Interviewer: Let's start with the sequences. The target is the biopolymer transporter ExbD from Xanthomonadales, possibly just one domain of it: MLLAACGSKAVVVPNVAQAPNIPATFDVTLLADKDNQFDFDGAPLTPEDLRGAFRYRIEEHLPMSTVLLKRGEKQKIKKEHMSTLARIALEMKFKAFVLENDGAISQLVTELPAAD
The starting antibody Fv, heavy chain (HC) then light chain (LC), is: VH: EVQLVESGGGLVQPGGSLRLSCAASGFTSSLAVIHWVRQAPGKGLEWVASIDLFDDDTSYADSVKGRFTISADTSKNTAYLQMNSLRAEDTAVYYCARTLYYFTLDGFSERGFQYWGQGTLVTVSS VL: DIQMTQSPSSLSASVGDRVTITCRASQSIGSLLAWYQQKPGKAPKLLIYSTSSLYSGVPSRFSGSRSGTDFTLTISSLQPEDFATYYCQQNYDYTFYTFGQGTKVEIK

The predicted pose of the binder on its target:
Amino acid sequence: MLLAACGSKAVVVPNVAQAPNIPATFDVTLLADKDNQFDFDGAPLTPEDLRGAFRYRIEEHLPMSTVLLKRGEKQKIKKEHMSTLARIALEMKFKAFVLENDGAISQLVTELPAAD
Amino acid sequence: EVQLVESGGGLVQPGGSLRLSCAASGFTSSLAVIHWVRQAPGKGLEWVASIDLFDDDTSYADSVKGRFTISADTSKNTAYLQMNSLRAEDTAVYYCARTLYYFTLDGFSERGFQYWGQGTLVTVSS
Amino acid sequence: DIQMTQSPSSLSASVGDRVTITCRASQSIGSLLAWYQQKPGKAPKLLIYSTSSLYSGVPSRFSGSRSGTDFTLTISSLQPEDFATYYCQQNYDYTFYTFGQGTKVEIK
Repeated sequence: MLLAACGSKAVVVPNVAQAPNIPATFDVTLLADKDNQFDFDGAPLTPEDLRGAFRYRIEEHLPMSTVLLKRGEKQKIKKEHMSTLARIALEMKFKAFVLENDGAISQLVTELPAAD
Repeated sequence: EVQLVESGGGLVQPGGSLRLSCAASGFTSSLAVIHWVRQAPGKGLEWVASIDLFDDDTSYADSVKGRFTISADTSKNTAYLQMNSLRAEDTAVYYCARTLYYFTLDGFSERGFQYWGQGTLVTVSS
Repeated sequence: DIQMTQSPSSLSASVGDRVTITCRASQSIGSLLAWYQQKPGKAPKLLIYSTSSLYSGVPSRFSGSRSGTDFTLTISSLQPEDFATYYCQQNYDYTFYTFGQGTKVEIK
């Protein structure tokens, strides 16, 4: 993994074996926060608040197809964060991804109720 | 597609040690749980241990607690089973298996053990 | 500690027969039960998860159902390739698993 020092340049995430169709950029990036919250542009949001923010983006015709979840400075991604984001992704029809500790990006694999 | 390959089996004396490896190929996601399942000759399946690759949470069957340790190195896509104080009743084919994370409107979806290796034989005898 | 009791231990059936295998949990596990098929010399394969959900690539002649703590695997029309041993597995505690003892299905 190659990282740009000083944070002034794009972080290069290595392309190790990963699921097809991982996008190069994401429409929204979230940071995990305490108490199953998500930091969006510096604001910690509850799941309900996050739904509201996403609804607003959709109504304003802002890009909302892909969402990346990263760990926060003081909060690792928990399974609860992933399950909450995946549920919202199913409800609001976007793809959700997580940045893993090793720098790989994985899609949260979702299934509608009628799984085959 | 994920492929799992076990290695490290062999013949060992009672009280001895072995380390089994389970190498995954086809992807590197840590949104998964790795399991060890064993099958003694002519017997059924017995779950042994699991490790969640995302948070390193581990669990063990009572029959192996204190003797076996499961671990993982996600940078190498490999899980390990360190087996100490081996006994004759530990003789078995050891399979590794993998459960991928799936999510539904109801949250995390348990999907059973979706991928299996072909097994490695451990024989514990004098 | 959740115990899984399979019945029968073995059965013989003809191609085309309807085959039913039962697994009983010692306590409530909801719908968190999986079924596996294992052929001699091979690793197990997942057939069904969450009581009744068919895993990808599994033929539709396989089905699962539940009544309370009793779970059933049904093969609606047995095929020659279905000769195998079948195992149930509880997944109630995501970090603790128990297999049934297995049911061997033999073709007459």
Where on the target does it sit?

Designer: On a helix, a neighboring strand and the loops beside them. The helix offers Lys79, Met82, Ser83, Ala86, Arg87 and Leu90. The strand offers Glu100 and Ser106, and a loop runs from Leu108 to Glu111. So the site is a greasy patch with charges around it. HC supplies all the main contacts at the start. Residues are counted sequentially along each chain. Every verdict on binding here comes from a predicted interface score, and the structures are computed too; nothing is measured.

Interviewer: Can you tell me whether HC S30N/T104S/Q114E improves or worsens binding to the target?

Designer: In the starting design, Ser30 in CDR-H1 hydrogen-bonds to target Glu100 through both its backbone and its side chain. In CDR-H3, Thr104 only grazes target Leu90 and Glu111, and Gln114 has no steady contact. The trial is predicted to improve binding, so this triple variant becomes the parent sequence. Asn30 keeps both bonds to Glu100, packs against it and adds a hydrogen bond to Asp102. Ser104 now rests on Pro113, while Glu114 still touches nothing steadily. Asparagine's longer polar side chain may help, but the three substitutions arrive together and can't be credited separately.

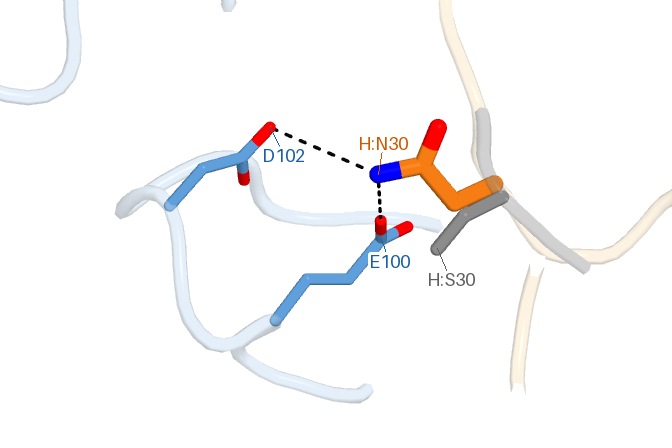
HC S30N, with the old side chain in gray, the new one in orange and target residues Glu100 and Asp102 in blue. Dashes in these pictures mark polar contacts in a single prediction; some don't hold up in repeat predictions, and the text doesn't count them.

Interviewer: Briefly: HC N30V/LC S53D, and binding?

Designer: Asn30 has the Glu100 and Asp102 contacts just described. LC Ser53, in CDR-L2, lies at the fringe of target Ala114. The prediction is that the pair impairs binding, and severely, so the parent sequence stays. The model doesn't settle on a trustworthy arrangement, so there are no new contacts to read. Valine's side chain can't hydrogen-bond to Glu100 or Asp102, which may matter, though S53D could share the blame.

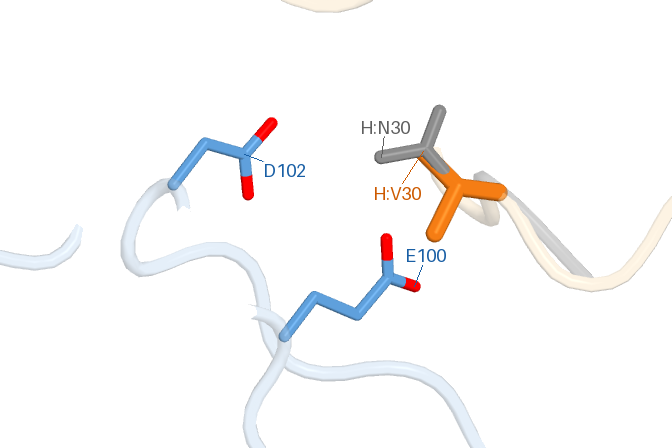
HC N30V laid onto the earlier design's pose, near target Glu100 and Asp102.

Interviewer: Would HC F103Y/D106E/G107M be a gain or a loss for binding to the target?

Designer: Phe103, in CDR-H3, is buried against target Met82, Ser83, Ala86 and Leu108, and its backbone bonds with the backbone of Val109 and Glu111. Asp106 skims Pro113, and Gly107 skims Ser83. The trial is a predicted loss, a plain one, and the parent sequence stays. Yet Tyr103 keeps all those contacts and adds Thr110, Met107 packs against Arg87, and Glu106 comes only marginally near Arg87. The local contacts don't explain the loss. The whole pose shifts, though, and HC Tyr101 loses its packing on Lys79, which may be part of the cost.

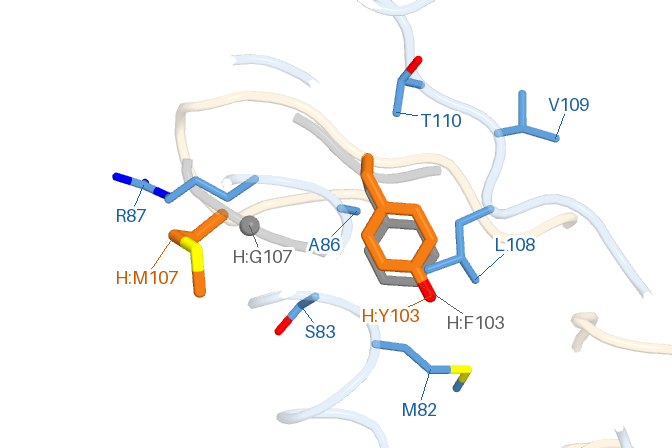
HC F103Y and G107M, near target Met82, Ser83, Ala86, Arg87, Leu108, Val109 and Thr110.

Interviewer: May I ask whether the HC F108M variant binds the target less or more avidly than the parent sequence?

Designer: Phe108, in CDR-H3, makes only slight contact with target Ser83. The variant is predicted to bind more avidly, and it becomes the parent sequence. Met108 packs on Lys79, while Tyr101 gives up its packing on Met82. Methionine is flexible and nonpolar, so it can probably lie along the hydrocarbon part of the lysine side chain. This substitution is tested alone, so the predicted gain belongs to it.

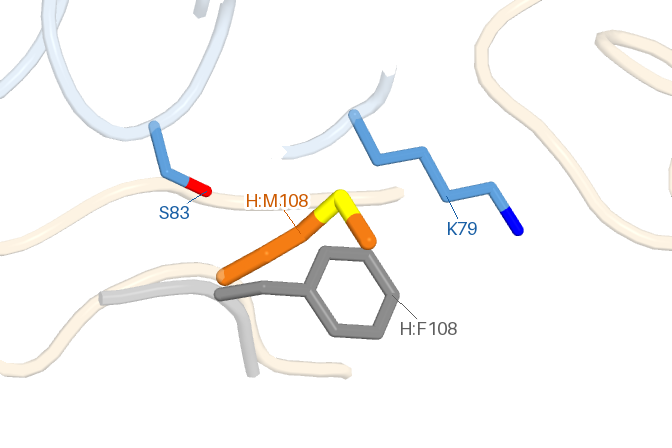
HC F108M, near target Lys79 and Ser83.

Interviewer: Does HC S104T/S109R leave binding intact?

Designer: Both residues are in CDR-H3 and both meet target Glu111: Ser104 packs on it and Ser109 hydrogen-bonds to it. The prediction is yes, and the pair improves binding, so it is carried forward as the parent sequence. The contacts don't make the reason obvious. Thr104 is back to grazing Leu90 and Glu111, and Arg109 holds nothing steadily. Tyr101 loses Lys79 and Leu105 loses Pro113, but LC Tyr49 gains a hydrogen bond to Glu111. Arginine's positive charge near an acidic residue may help without a fixed contact, but the pair isn't separated.

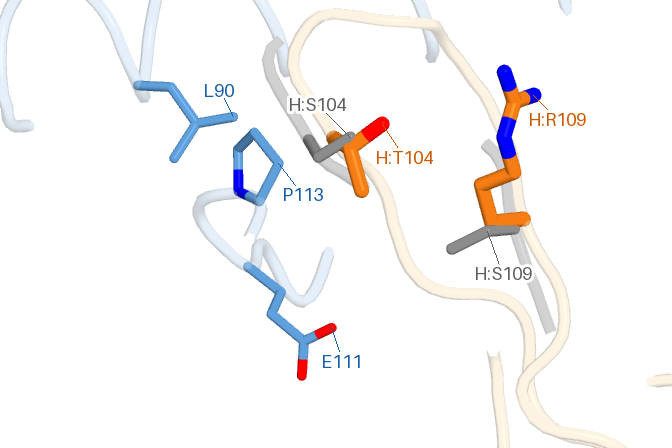
HC S104T and S109R, near target Leu90, Glu111 and Pro113.

Interviewer: Up, down, or flat: binding after LC T95S?

Designer: Thr95, in CDR-L3, has no steady contact with the target. Predicted flat, so the parent sequence stays. Ser95 makes no steady contact either, and a small polar residue replacing another out there probably has little to change.

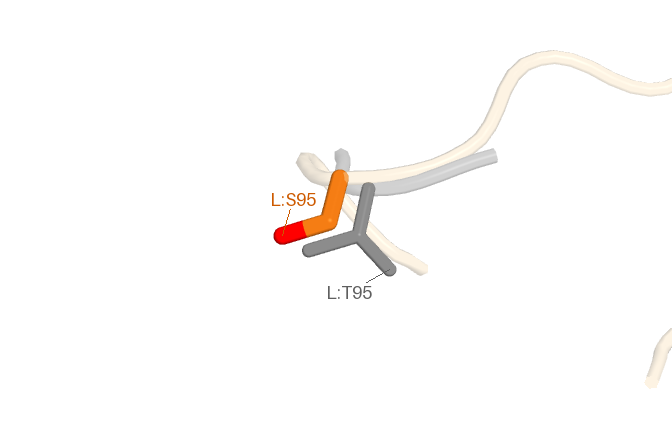
LC T95S, with no target residue close enough to be drawn.

Interviewer: Can you tell me whether HC E110Q improves or worsens binding to the target?

Designer: Glu110 is in CDR-H3 but has no steady target contact. Neither, by prediction; it looks neutral, and the parent sequence stays. Gln110 also touches nothing steadily. Nearby, Met108 gains packing on Met82 while Tyr102 loses Val109. Removing this negative charge seems to matter little, probably because no target residue relies on it.

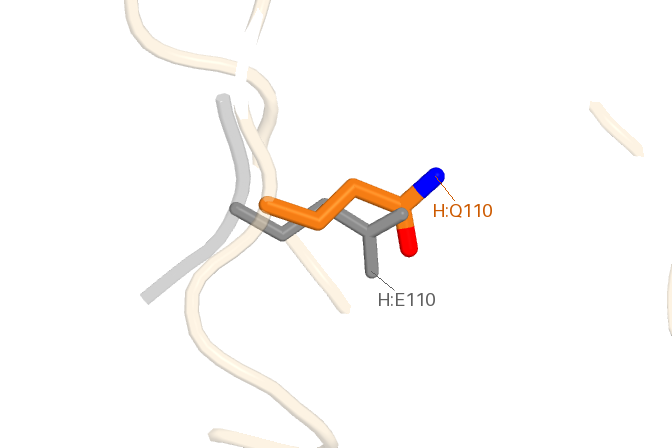
HC E110Q, with no target residue close enough to be drawn.

Interviewer: Briefly: HC I34M, and binding?

Designer: Ile34 belongs to CDR-H1 but doesn't steadily touch the target. No effect is predicted, and the parent sequence stays. Met34 makes no steady contact itself. Elsewhere, HC Thr28 picks up packing on Ala19, and Asn30 loses its side-chain hydrogen bond to Glu100 and its packing there. Swapping one nonpolar residue for another away from the target is probably a mild change.

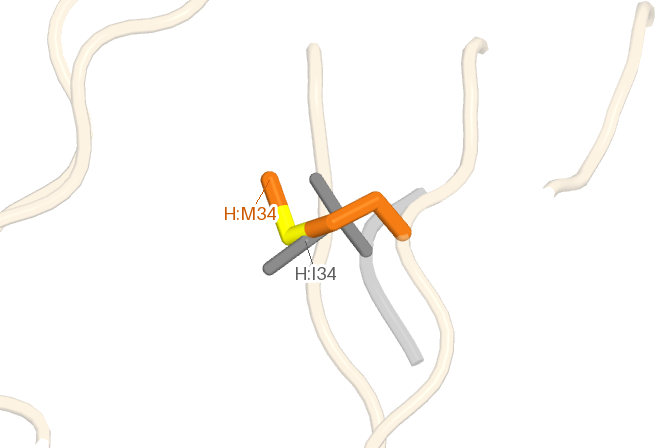
HC I34M, with no target residue close enough to be drawn.

Interviewer: Would HC N30G/D56G/E110Q be a gain or a loss for binding to the target?

Designer: In the parent sequence, Asn30 bonds to Glu100 through backbone and side chain and packs on it. Asp56, in CDR-H2, and Glu110 have no steady contacts. Neither one, by prediction: binding is about the same, and the parent sequence stays. Gly30 has no side chain to offer, but its backbone hydrogen-bonds to Glu100 and Ser106. Gly56 and Gln110 remain without steady contacts. The retained backbone bonding may be what makes glycine tolerable here.

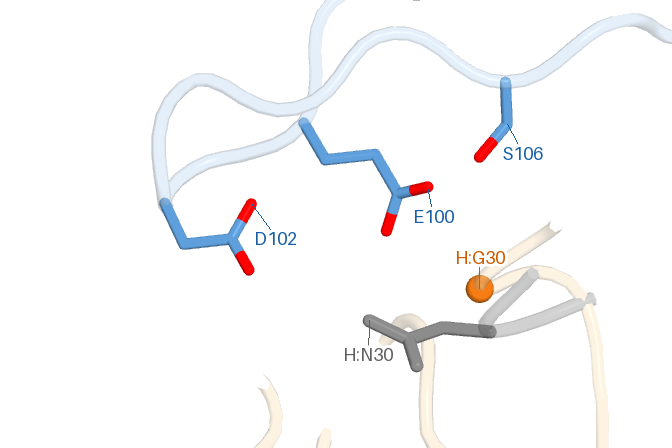
HC N30G, near target Glu100, Asp102 and Ser106.

Interviewer: May I ask whether the HC M108E variant binds less or more avidly than the parent sequence?

Designer: Met108 packs on target Lys79. The variant is predicted to bind far less avidly, so the parent sequence stays. Glu108 has only marginal contact with Lys79 and Ser83, and Asn30 loses its packing on Glu100. Opposite charges might suggest a salt bridge with Lys79, but none appears in the model. The likely cost is the lost nonpolar packing.

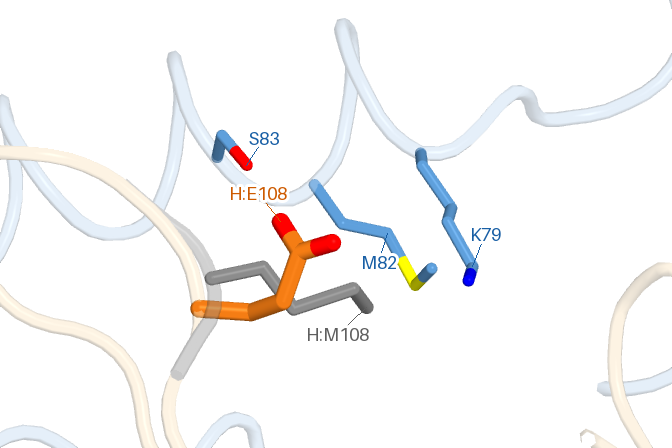
HC M108E, near target Lys79, Met82 and Ser83.

Interviewer: Does HC D56G leave binding intact?

Designer: Asp56 sits in CDR-H2 without a steady target contact. Yes, essentially untouched, according to the prediction; the parent sequence stays. Gly56 has no steady contact either, so there was probably little for the substitution to disturb.

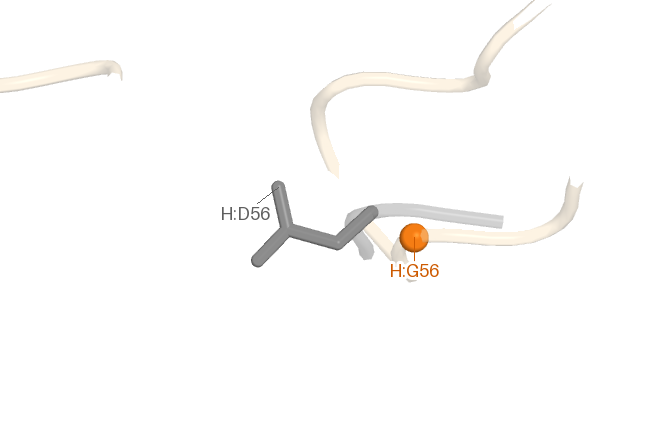
HC D56G, with no target residue close enough to be drawn.

Interviewer: Up, down, or flat: binding after HC T104I/L105D?

Designer: Thr104 grazes Leu90 and Glu111. Leu105 packs on Leu90, and its backbone hydrogen-bonds to Arg87. Predicted down, and by a large margin, so the parent sequence stays. Ile104 packs on Glu111, and Asp105 keeps the backbone bond but loses Leu90. Tyr102 also loses Glu111. A charged side chain is a poor partner for leucine, which may explain much of the drop, though T104I isn't tested apart from it.

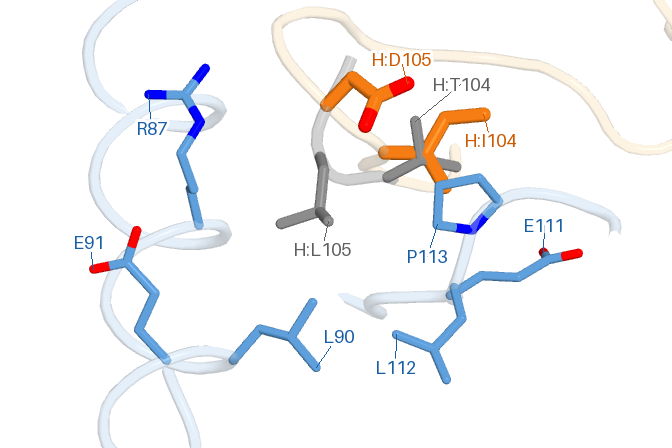
HC T104I and L105D, near target Arg87, Leu90, Glu91, Glu111, Leu112 and Pro113.

Interviewer: Can you tell me whether HC D55Y improves or worsens binding to the target?

Designer: Asp55, in CDR-H2, forms a salt bridge with target Lys79. The prediction is that D55Y worsens binding, so the parent sequence stays. Tyr55 is hardly idle: its side chain hydrogen-bonds to the backbone of Ile77 and Lys79 and packs on Lys78, Lys79 and Met82. But Asp52 loses its own salt bridge with Lys79, and Asn30 loses its backbone bond to Glu100. Phe54 trades Lys79 for Glu100, and Thr28 gains Ala19. Losing the charge pairing with Lys79 probably outweighs the new contacts.

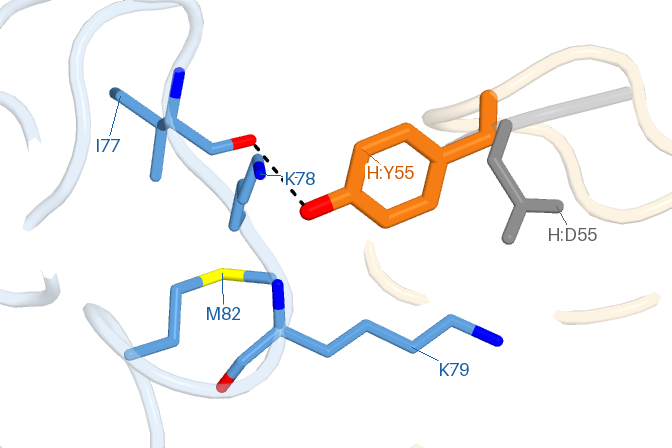
HC D55Y, near target Ile77, Lys78, Lys79 and Met82.

Interviewer: Briefly: LC G30S/F96G, and binding?

Designer: Gly30 in CDR-L1 and Phe96 in CDR-L3 both lack steady target contacts. No effect is predicted, and the parent sequence stays. Ser30 and Gly96 make no steady contacts either, so even removing a large aromatic ring probably costs the interface little here.

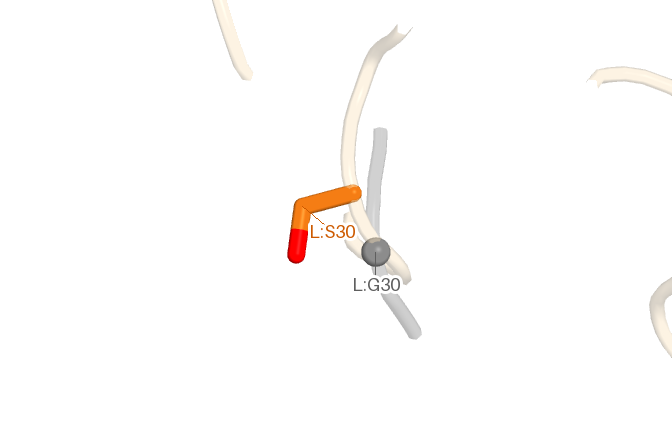
LC G30S, with no target residue close enough to be drawn.

Interviewer: Which sequence stands as the overall best?

Designer: The one set by HC S104T/S109R. Against the starting design it carries HC S30N, F108M, S109R and Q114E, with Thr104 back to its original identity, and it is predicted to bind far better than the start. Overall best, HC then LC: VH: EVQLVESGGGLVQPGGSLRLSCAASGFTSNLAVIHWVRQAPGKGLEWVASIDLFDDDTSYADSVKGRFTISADTSKNTAYLQMNSLRAEDTAVYYCARTLYYFTLDGMRERGFEYWGQGTLVTVSS VL: DIQMTQSPSSLSASVGDRVTITCRASQSIGSLLAWYQQKPGKAPKLLIYSTSSLYSGVPSRFSGSRSGTDFTLTISSLQPEDFATYYCQQNYDYTFYTFGQGTKVEIK

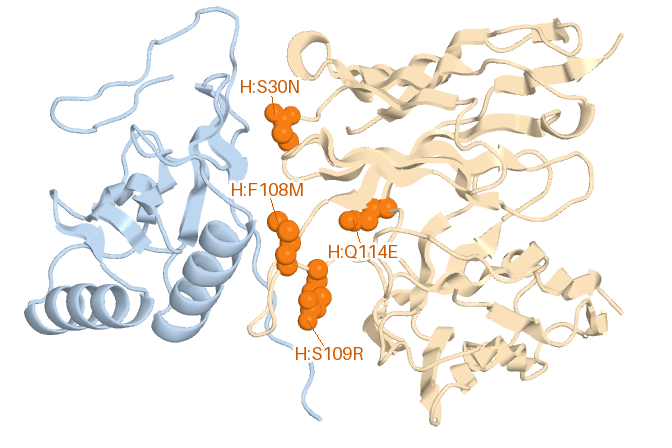
The whole final complex, target in pale blue and binder in pale orange, with the side chains that differ from the start as orange spheres.

Interviewer: So what does this target want from a binder?

Designer: The predictions favor an HC-led interface. Around Lys79, they favor acids at HC 52 and 55, though only 55 is tested, and a flexible nonpolar residue at 108, where methionine beats both phenylalanine and glutamate. Along the helix, Phe103 fills the greasy patch and Leu105 covers Leu90. Keeping both is the safer choice, although their replacements were tried only in combinations. Near Glu111, HC Arg111 forms a salt bridge, and arginine at 109 comes with a gain shared with S104T. At HC 30, asparagine and glycine both look acceptable, so backbone bonding to Glu100 may matter more than the side chain; valine is best avoided, with the caveat that it was tried alongside S53D. Positions without steady contact, such as HC 56 and 110 or LC 95, tolerate the changes tried but offer little predicted gain. Above all, avoid putting a charge where nonpolar packing is needed, or giving up the acid that pairs with Lys79.